Side-chain substitutions in a nanobody against a DUF6953 family protein

The target is a bacterial DUF6953 family protein, or possibly one domain of it: MTQTNQSVAQWLYNEIMEKGYVYQGSAVYEISKKFGDTFVYTNKNGNLAISEKVLGEFKKLKNNISEGSIEWDRSERAWRYKQ

The starting binder is a nanobody of 121 residues: EVQLVESGGGLVQPGGSLRLSCAASGFTFKDYRLIGWVRRAPGKGEELVAYILIVFGRTDYADSVKGRFTISADISKNTAYLQMNSLRVEDTAVYYCAKLKYLSLSDSFHWGQGTLVTVSS

Co-folded model of the target and the binder:
Amino acid sequence: MTQTNQSVAQWLYNEIMEKGYVYQGSAVYEISKKFGDTFVYTNKNGNLAISEKVLGEFKKLKNNISEGSIEWDRSERAWRYKQ
Amino acid sequence: EVQLVESGGGLVQPGGSLRLSCAASGFTFKDYRLIGWVRRAPGKGEELVAYILIVFGRTDYADSVKGRFTISADISKNTAYLQMNSLRVEDTAVYYCAKLKYLSLSDSFHWGQGTLVTVSS
């Protein structure tokens, strides 16, 4: 079965919900390794980043959480699940 | 604790139909999980036959079952289903419901006990 922007976004969501705290850099690396380079890109600063299409699908998952929230920790560049 | 309980297996003739159920507890389908059906036949290894991304309503199937099997979920009952039509002898296997991280069996996490489907004359 073929990976899609939705399936990669679902993986990211599941990682955050399971671990409670996920660094963006770690997630980018895992996405490139597990799903391939289609879902990442090199941004204007020369850093590997998650594709905007994947992040768009992830935002839908984040915005529909039934309990708690996923919050962005700007200083650590990480997602945190807050109950 | 996460639990998945499969039911609905049995003996059926080729061309017949069965509906498998997967009752989940310890998590809810409202938490936007990736749910799949995996089968194990002797000597054939594991095959992910269908999945559903609950939030997106996206489903997909292995080529071996496409057009014959349908995965669905009832969020209110926290239950997933596999409708199996036009069954063939090759579909004989133990069927497991699985809570998946992504579309690969290498990192599979939670499986039920399985339900046996035997397709035979």
């Amino acid at each position: 079965m073929t990976q899609t922007n939705q399936s990669v976004a679902q993986w990211l969501y599941n990682e955050i919900m399971e671990k409670g705290y996920v660094y963006q850099g770690s997630a980018v690396y895992e996405i490139s390794k597990k799903f391939g380079d289609t879902f990442v890109y090199t941004n204007k600063n020369g850093n590997l980043a998650i594709s905007e299409k994947v992040l768009g699908e992830f935002k839908k998952l984040k915005n529909n959480i039934s309990e708690g929230s996923i919050e962005w920790d700007r200083s650590e560049r990480a997602w945190r699940y807050k109950q | 604790e996460v639990q998945l309980v499969e039911s609905g297996g049995g003996l059926v003739q080729p061309g017949g139909s069965l509906r498998l159920s997967c009752a989940a507890s310890g998590f809810t389908f409202k938490d936007y999980r990736l749910i799949g059906w995996v089968r194990r036949a002797p000597g054939k290894g594991e095959e992910l036959v269908a999945y559903i991304l609950i939030v997106f309503g996206r489903t997909d199937y292995a080529d071996s079952v496409k057009g014959r099997f349908t995965i669905s979920a009832d969020i209110s009952k926290n239950t997933a289903y596999l409708q199996m039509n036009s069954l063939r002898v090759e579909d004989t296997a133990v069927y497991y419901c699985a809570k998946l991280k992504y579309l690969s069996l290498s990192d599979s996490f939670h499986w039920g006990q399985g339900t046996l489907v035997t397709v035979s004359s």

The site on the target spans helical stretches at Gln6 to Glu18, Lys34 to Phe35 and Glu57 to Asn64, with loops at the N-terminus and around Ser66. The nanobody meets it mainly through its binding loops, CDR1, CDR2 and CDR3. Numbering runs sequentially along each chain, not by an antibody scheme.

All structures and binding changes here are computed, not measured in the lab. Each mutant of the nanobody is built from and compared with the reference, the best design so far.

Tyr32→His changes a CDR1 residue that rests against target Tyr13, Leu61 and Asn64 and hydrogen-bonds with Gln10 and Asn64. Computed binding goes down. The mutant has no reliable pose, but a smaller, more polar ring may cover this patch less well.

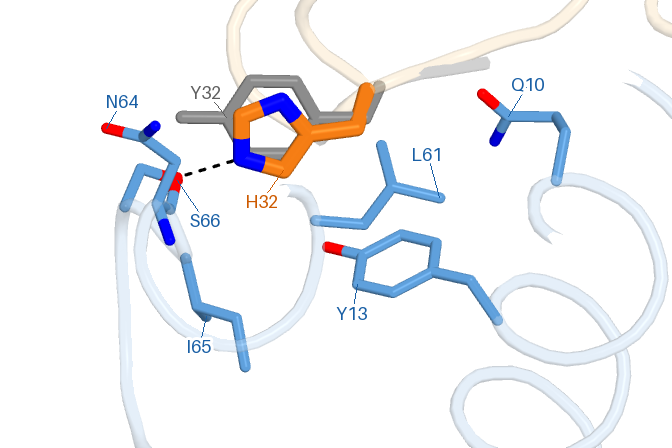
Tyr32→His near target Tyr13, Leu61 and Asn64, with the old side chain gray, the new one orange and target residues blue. The close-ups each come from a single predicted structure, whose polar contacts are dashed; the description keeps to bonds found in a majority of the models.

Asp107→Pro replaces the CDR3 residue that forms a salt bridge with target Lys34. The mutant is predicted to bind more weakly, and its placement is uncertain. Proline cannot pair with a charge and also restricts the backbone, so either effect could be responsible.

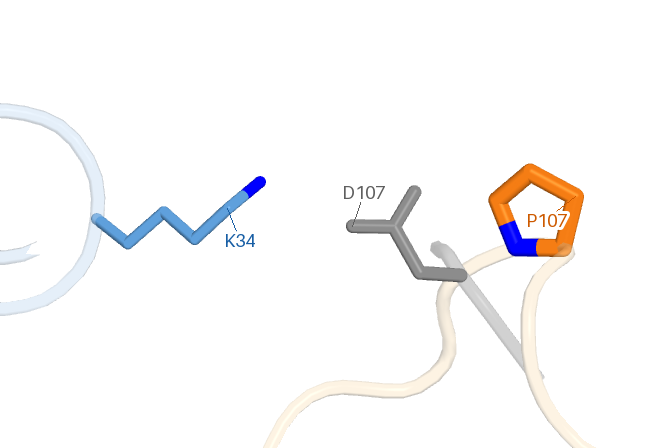
Asp107→Pro beside target Lys34.

Arg58→Thr + Tyr102→Ser alters a CDR2 arginine lying against target Thr4 and Gln6, and a CDR3 tyrosine against target Trp11, Lys34 and Phe35. Computed binding goes up sharply, and this mutant becomes the reference. Thr58 hydrogen-bonds to target Gln6, while Ser102 still meets target Trp11 and Phe35. CDR1 also rearranges: Tyr32 loses its hydrogen bonds, and Arg33 reaches target Tyr13 and the backbone of Leu61 and Asn64. Smaller side chains may let the nanobody settle differently, though neither substitution can be credited alone.

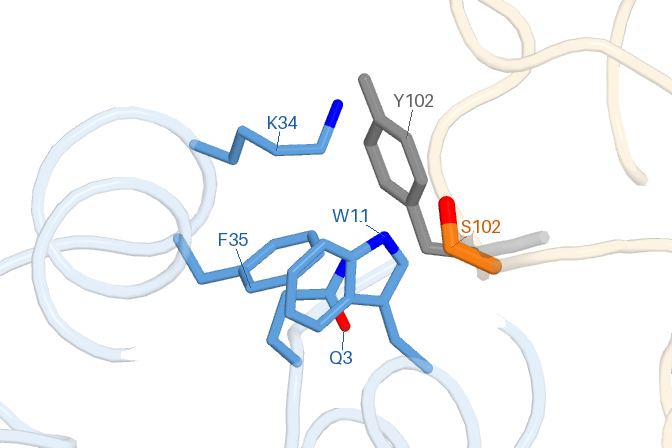
Tyr102→Ser among target Trp11, Lys34 and Phe35.

Tyr51→Phe + Phe56→Tyr removes a hydroxyl from one CDR2 ring and adds one to another. Tyr51 touches target Met1, and Phe56 sits among target Gln6, Glu57, Lys60 and Leu61. The pair is predicted to weaken binding greatly. Phe51 keeps its contact, but Tyr56 leaves target Lys60 and hydrogen-bonds to the Glu57 backbone, and the pose shifts. A new hydrogen bond need not be a net gain, although either substitution could carry the cost.

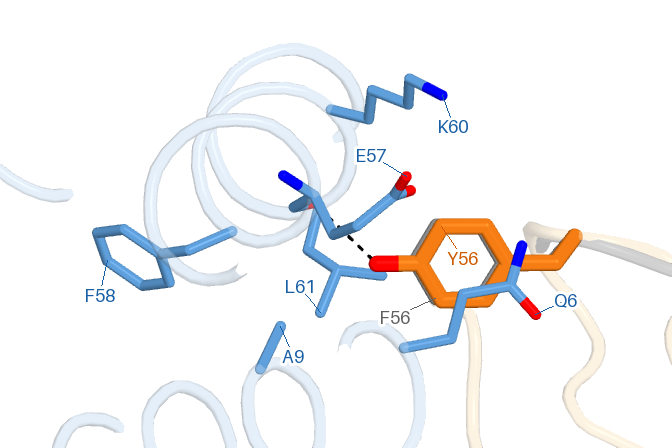
Phe56→Tyr among target Gln6, Glu57, Lys60 and Leu61.

Phe56→Asp puts a short acid in place of the ring that meets target Gln6, Glu57, Lys60 and Leu61. Computed binding goes down steeply, with no dependable pose. The ring probably covers the leucine and the carbon portions of its polar neighbors, which aspartate cannot do, and target Glu57 may repel the new charge.

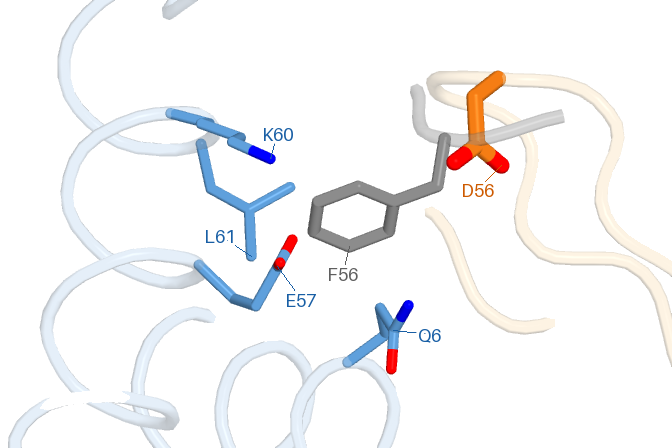
Phe56→Asp with target Gln6, Glu57, Lys60 and Leu61.

Tyr32→Ile + Ser102→Arg replaces a tyrosine now resting on target Asn14 and the serine beside target Trp11 and Phe35. This mutant is predicted to bind far more weakly. It cannot be placed with confidence, so crowding by the long arginine and loss of the tyrosine ring both remain possible causes.

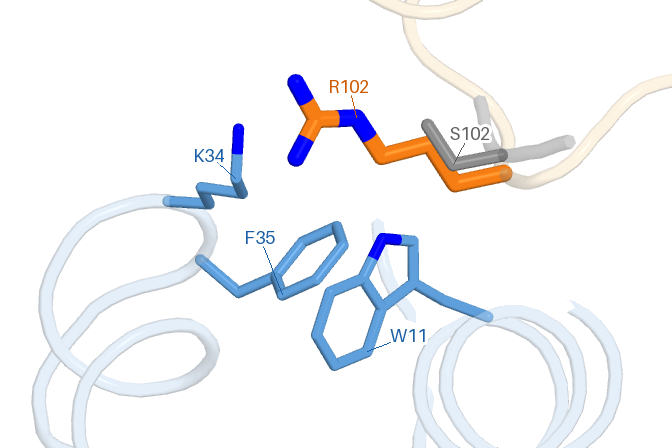
Ser102→Arg near target Trp11, Lys34 and Phe35.

Asp31→Tyr + Ala50→Met changes a CDR1 residue hydrogen-bonded to target Ser66 and a framework residue that grazes target Met1. Computed binding goes down. Tyr31 lies against target Ser66 and Glu67 and hydrogen-bonds to both, while Met50 stays marginal. These contacts do not explain the decline.

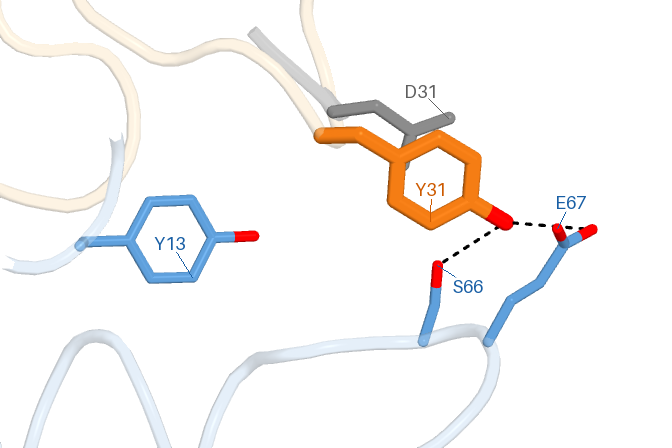
Asp31→Tyr beside target Tyr13, Ser66 and Glu67.

Phe56→Asn brings a neutral amide to the ring's place among target Gln6, Glu57, Lys60 and Leu61. The substitution is predicted to weaken binding severely. Asn56 only brushes target Gln6, and binder residues Arg33, Val55 and Thr58 lose contacts too. Since asparagine is uncharged, losing the ring seems sufficient to loosen the surrounding interface.

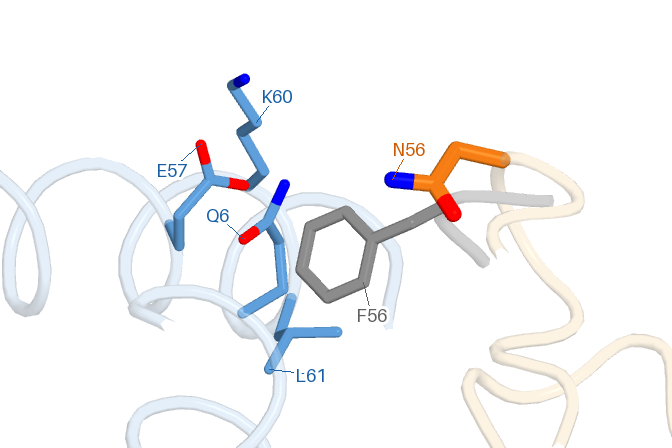
Phe56→Asn among target Gln6, Glu57, Lys60 and Leu61.

Ser102→Val places a branched, nonpolar side chain where serine meets target Trp11 and Phe35. Computed binding goes down by a wide margin. Valine keeps both neighbors, but binder Lys101 loses target Trp11, and the backbone of binder Leu103 gains a hydrogen bond to target Gln3. Even modest bulk here may reposition CDR3, however suitable a nonpolar group looks beside aromatic rings.

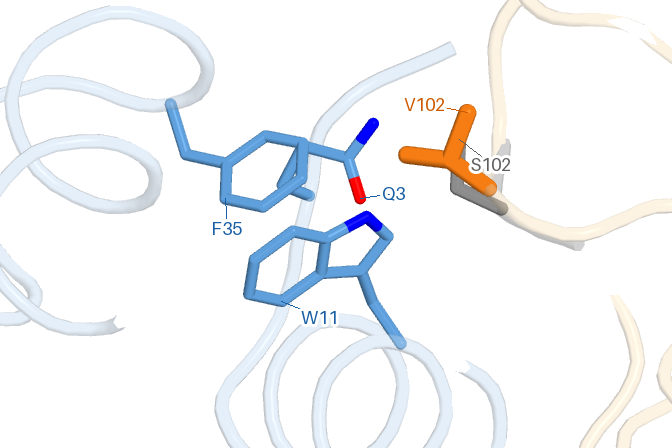
Ser102→Val near target Gln3, Trp11 and Phe35.

Ser104→Leu enlarges a CDR3 residue that scarcely reaches target Gln3. The mutant is predicted to bind more tightly and becomes the reference. Leu104 lies against target Lys34 and Phe35, probably covering the lysine's carbon chain and part of the ring, nonpolar surface beyond serine's reach.

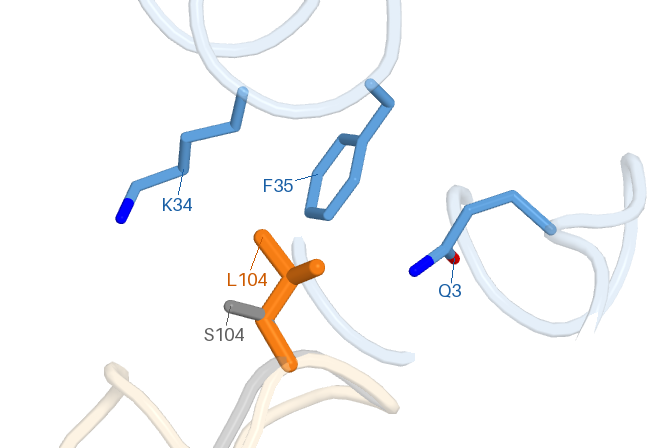
Ser104→Leu with target Gln3, Lys34 and Phe35.

Leu34→Phe + Ser102→Leu adds bulk where CDR1 touches target Gln10 and where CDR3 touches target Trp11 and Phe35. Computed binding goes down heavily, and no trustworthy pose emerges. This fits a shortage of room at binder position 102, but the phenylalanine could also contribute.

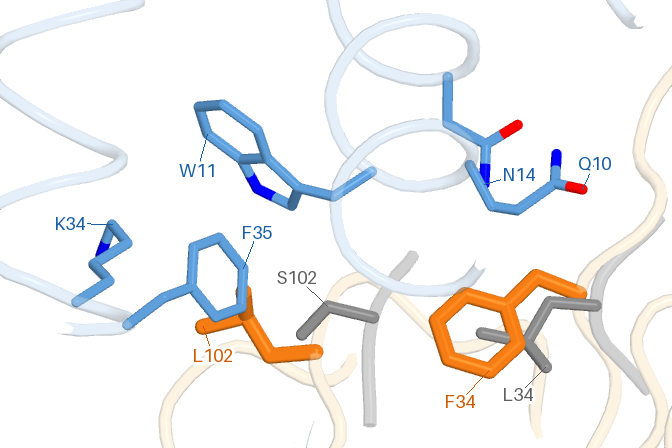
Leu34→Phe + Ser102→Leu near target Gln10, Trp11 and Phe35.

Leu53→Val + Leu104→Arg changes a CDR2 leucine on target Gln6 and Gln10 and the CDR3 leucine on target Lys34 and Phe35. The result is predicted to bind much more weakly. Its contacts are uncertain, but valine may fall short of the helix, and arginine would bring positive charge near the target's lysine.

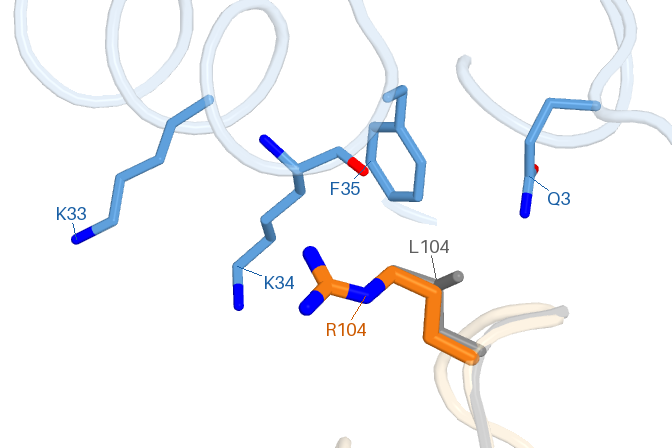
Leu104→Arg near target Lys33, Lys34 and Phe35.

Phe56→Asn returns, now in the reference carrying Leu104, where the ring still contacts target Gln6, Glu57, Lys60 and Leu61. Computed binding again goes down sharply. Asn56 hardly reaches target Gln6, suggesting that extra packing in CDR3 cannot replace the ring in CDR2.

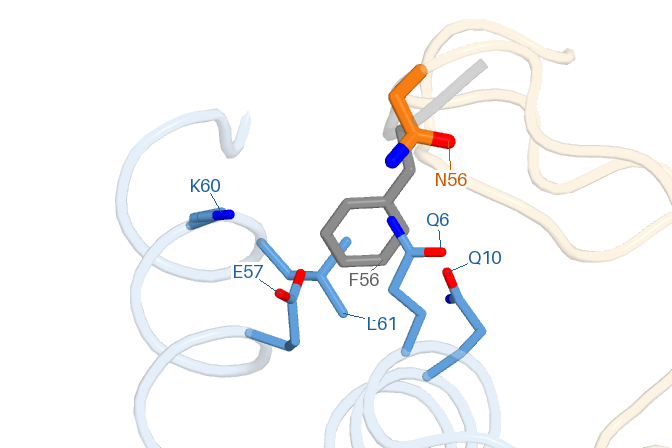
Phe56→Asn with target Gln6, Gln10, Glu57, Lys60 and Leu61.

Phe56→Gln offers a longer amide to the same target residues around the ring. It is predicted to weaken binding greatly, and the pose is unresolved. Added length apparently does not make up for a broad, nonpolar face.

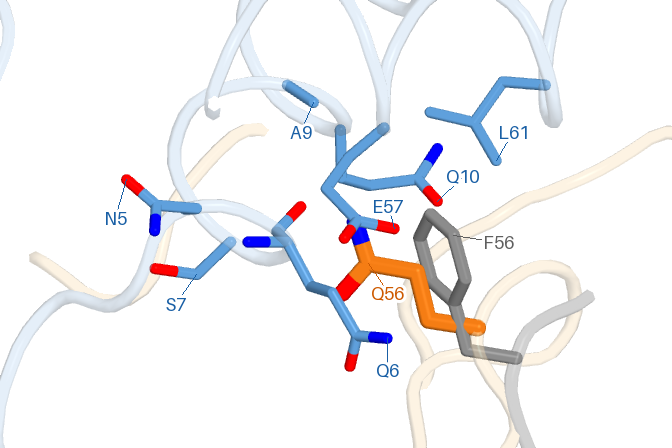
Phe56→Gln laid onto the earlier design's pose, near target Gln6, Glu57 and Leu61.

Lys30→Arg + Asp31→Asn alters neighbors in CDR1. Lys30 skims target Ser66, while Asp31 hydrogen-bonds to that serine and, through its backbone, to target Tyr13. Computed binding is essentially unchanged, and the reference stays. Both new residues make only glancing contact, so the aspartate's hydrogen bonds may contribute little, perhaps because water can replace them.

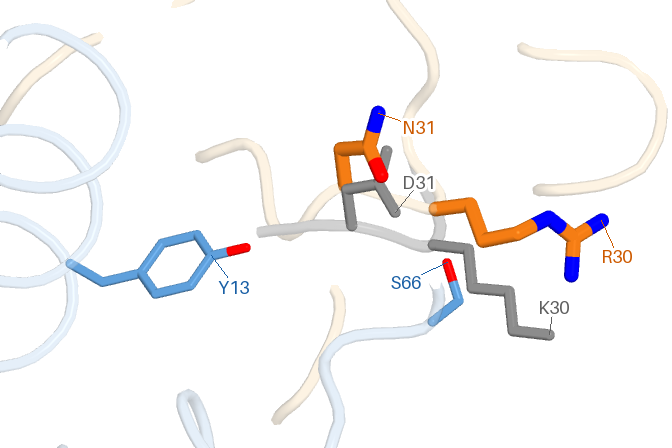
Lys30→Arg + Asp31→Asn beside target Tyr13 and Ser66.

Leu100→Thr changes a CDR3 residue whose backbone hydrogen-bonds to target Asn14. The mutant is predicted to bind far more weakly. Thr100 loses that bond and keeps only faint contact. A side chain can matter indirectly, and leucine plausibly supports the loop shape that presents the backbone.

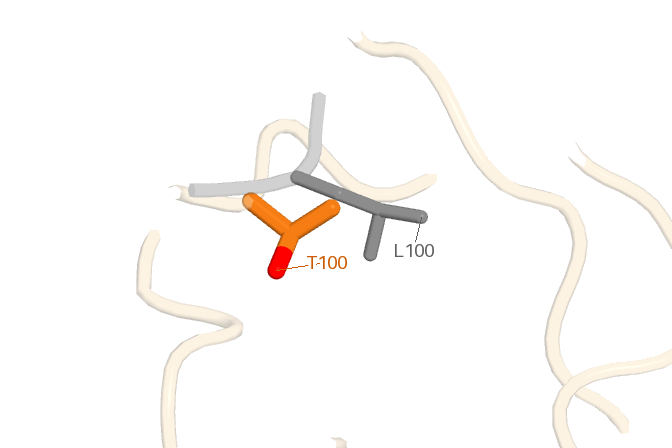
Leu100→Thr, with no target residue close enough to be drawn.

Leu34→Val + Tyr51→Phe trims residues that touch target Gln10 and Met1, respectively. Computed binding goes down steeply. Both contacts persist, yet binder Leu53 loses target Gln10 and binder Leu100 loses its bond to target Asn14. The original side chains may brace neighboring loops. Both mutants containing Tyr51→Phe fare badly, but neither isolates it.

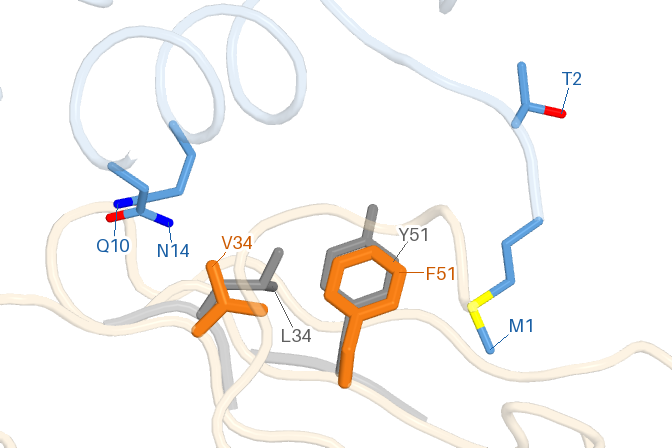
Leu34→Val + Tyr51→Phe near target Met1, Gln10 and Asn14.

Arg33→Gly removes a CDR1 side chain that by now only grazes target Gln10 and Asn14. The substitution is predicted to strengthen binding and is kept. Gly33 itself makes little contact, but the backbone of binder Lys30 gains a hydrogen bond to target Asn64, and binder Tyr32 gains one to target Asn14. Less bulk or more backbone freedom probably lets the loop fit more closely.

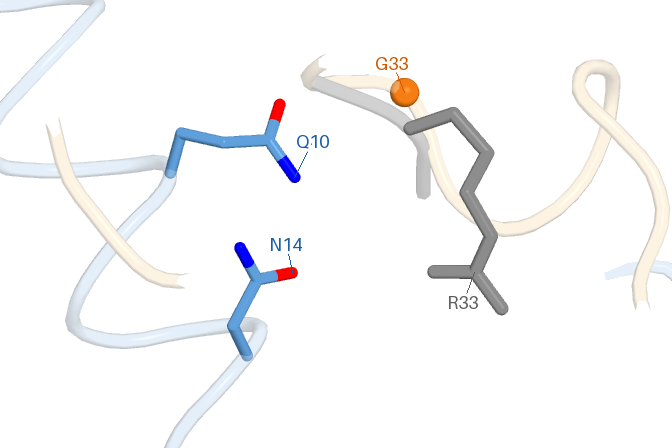
Arg33→Gly beside target Gln10 and Asn14.

The best design overall carries Arg33→Gly + Arg58→Thr + Tyr102→Ser + Ser104→Leu and is predicted to bind far more tightly than the start. Its sequence is: EVQLVESGGGLVQPGGSLRLSCAASGFTFKDYGLIGWVRRAPGKGEELVAYILIVFGTTDYADSVKGRFTISADISKNTAYLQMNSLRVEDTAVYYCAKLKSLLLSDSFHWGQGTLVTVSS

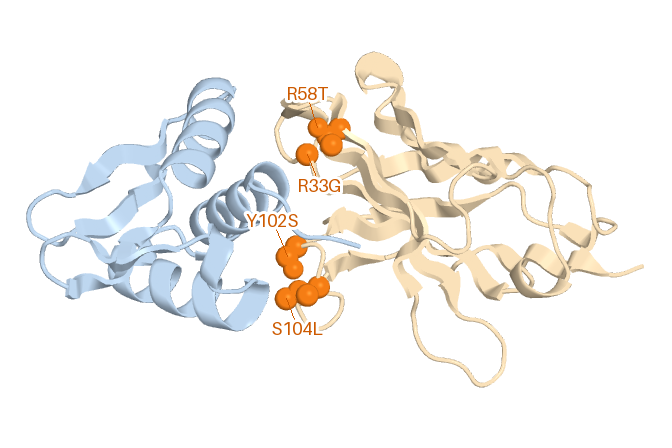
The whole final complex, with the target pale blue, the binder pale orange and side chains that differ from the start as orange spheres.

Against this target, the predictions favor a CDR2 with phenylalanine at position 56, set among target Gln6, Glu57, Lys60 and Leu61. In CDR3 they favor leucine at 100, a small serine at 102 against target Trp11 and Phe35, leucine at 104 over target Lys34 and Phe35, and aspartate at 107 to pair with that lysine. In CDR1 they favor glycine at 33 and retaining tyrosine at 32, while 30 and 31 tolerate conservative changes.

Binder Leu34, Tyr51, Leu53 and Thr58 engage the target's N-terminal stretch, though the evidence for them comes only from paired substitutions. Binder Lys101 forms salt bridges with target Glu15 and Glu18 but is never varied. The predictions most clearly disfavor an acid or amide at binder position 56, threonine at 100 and added bulk at 102, with a smaller penalty for proline at 107.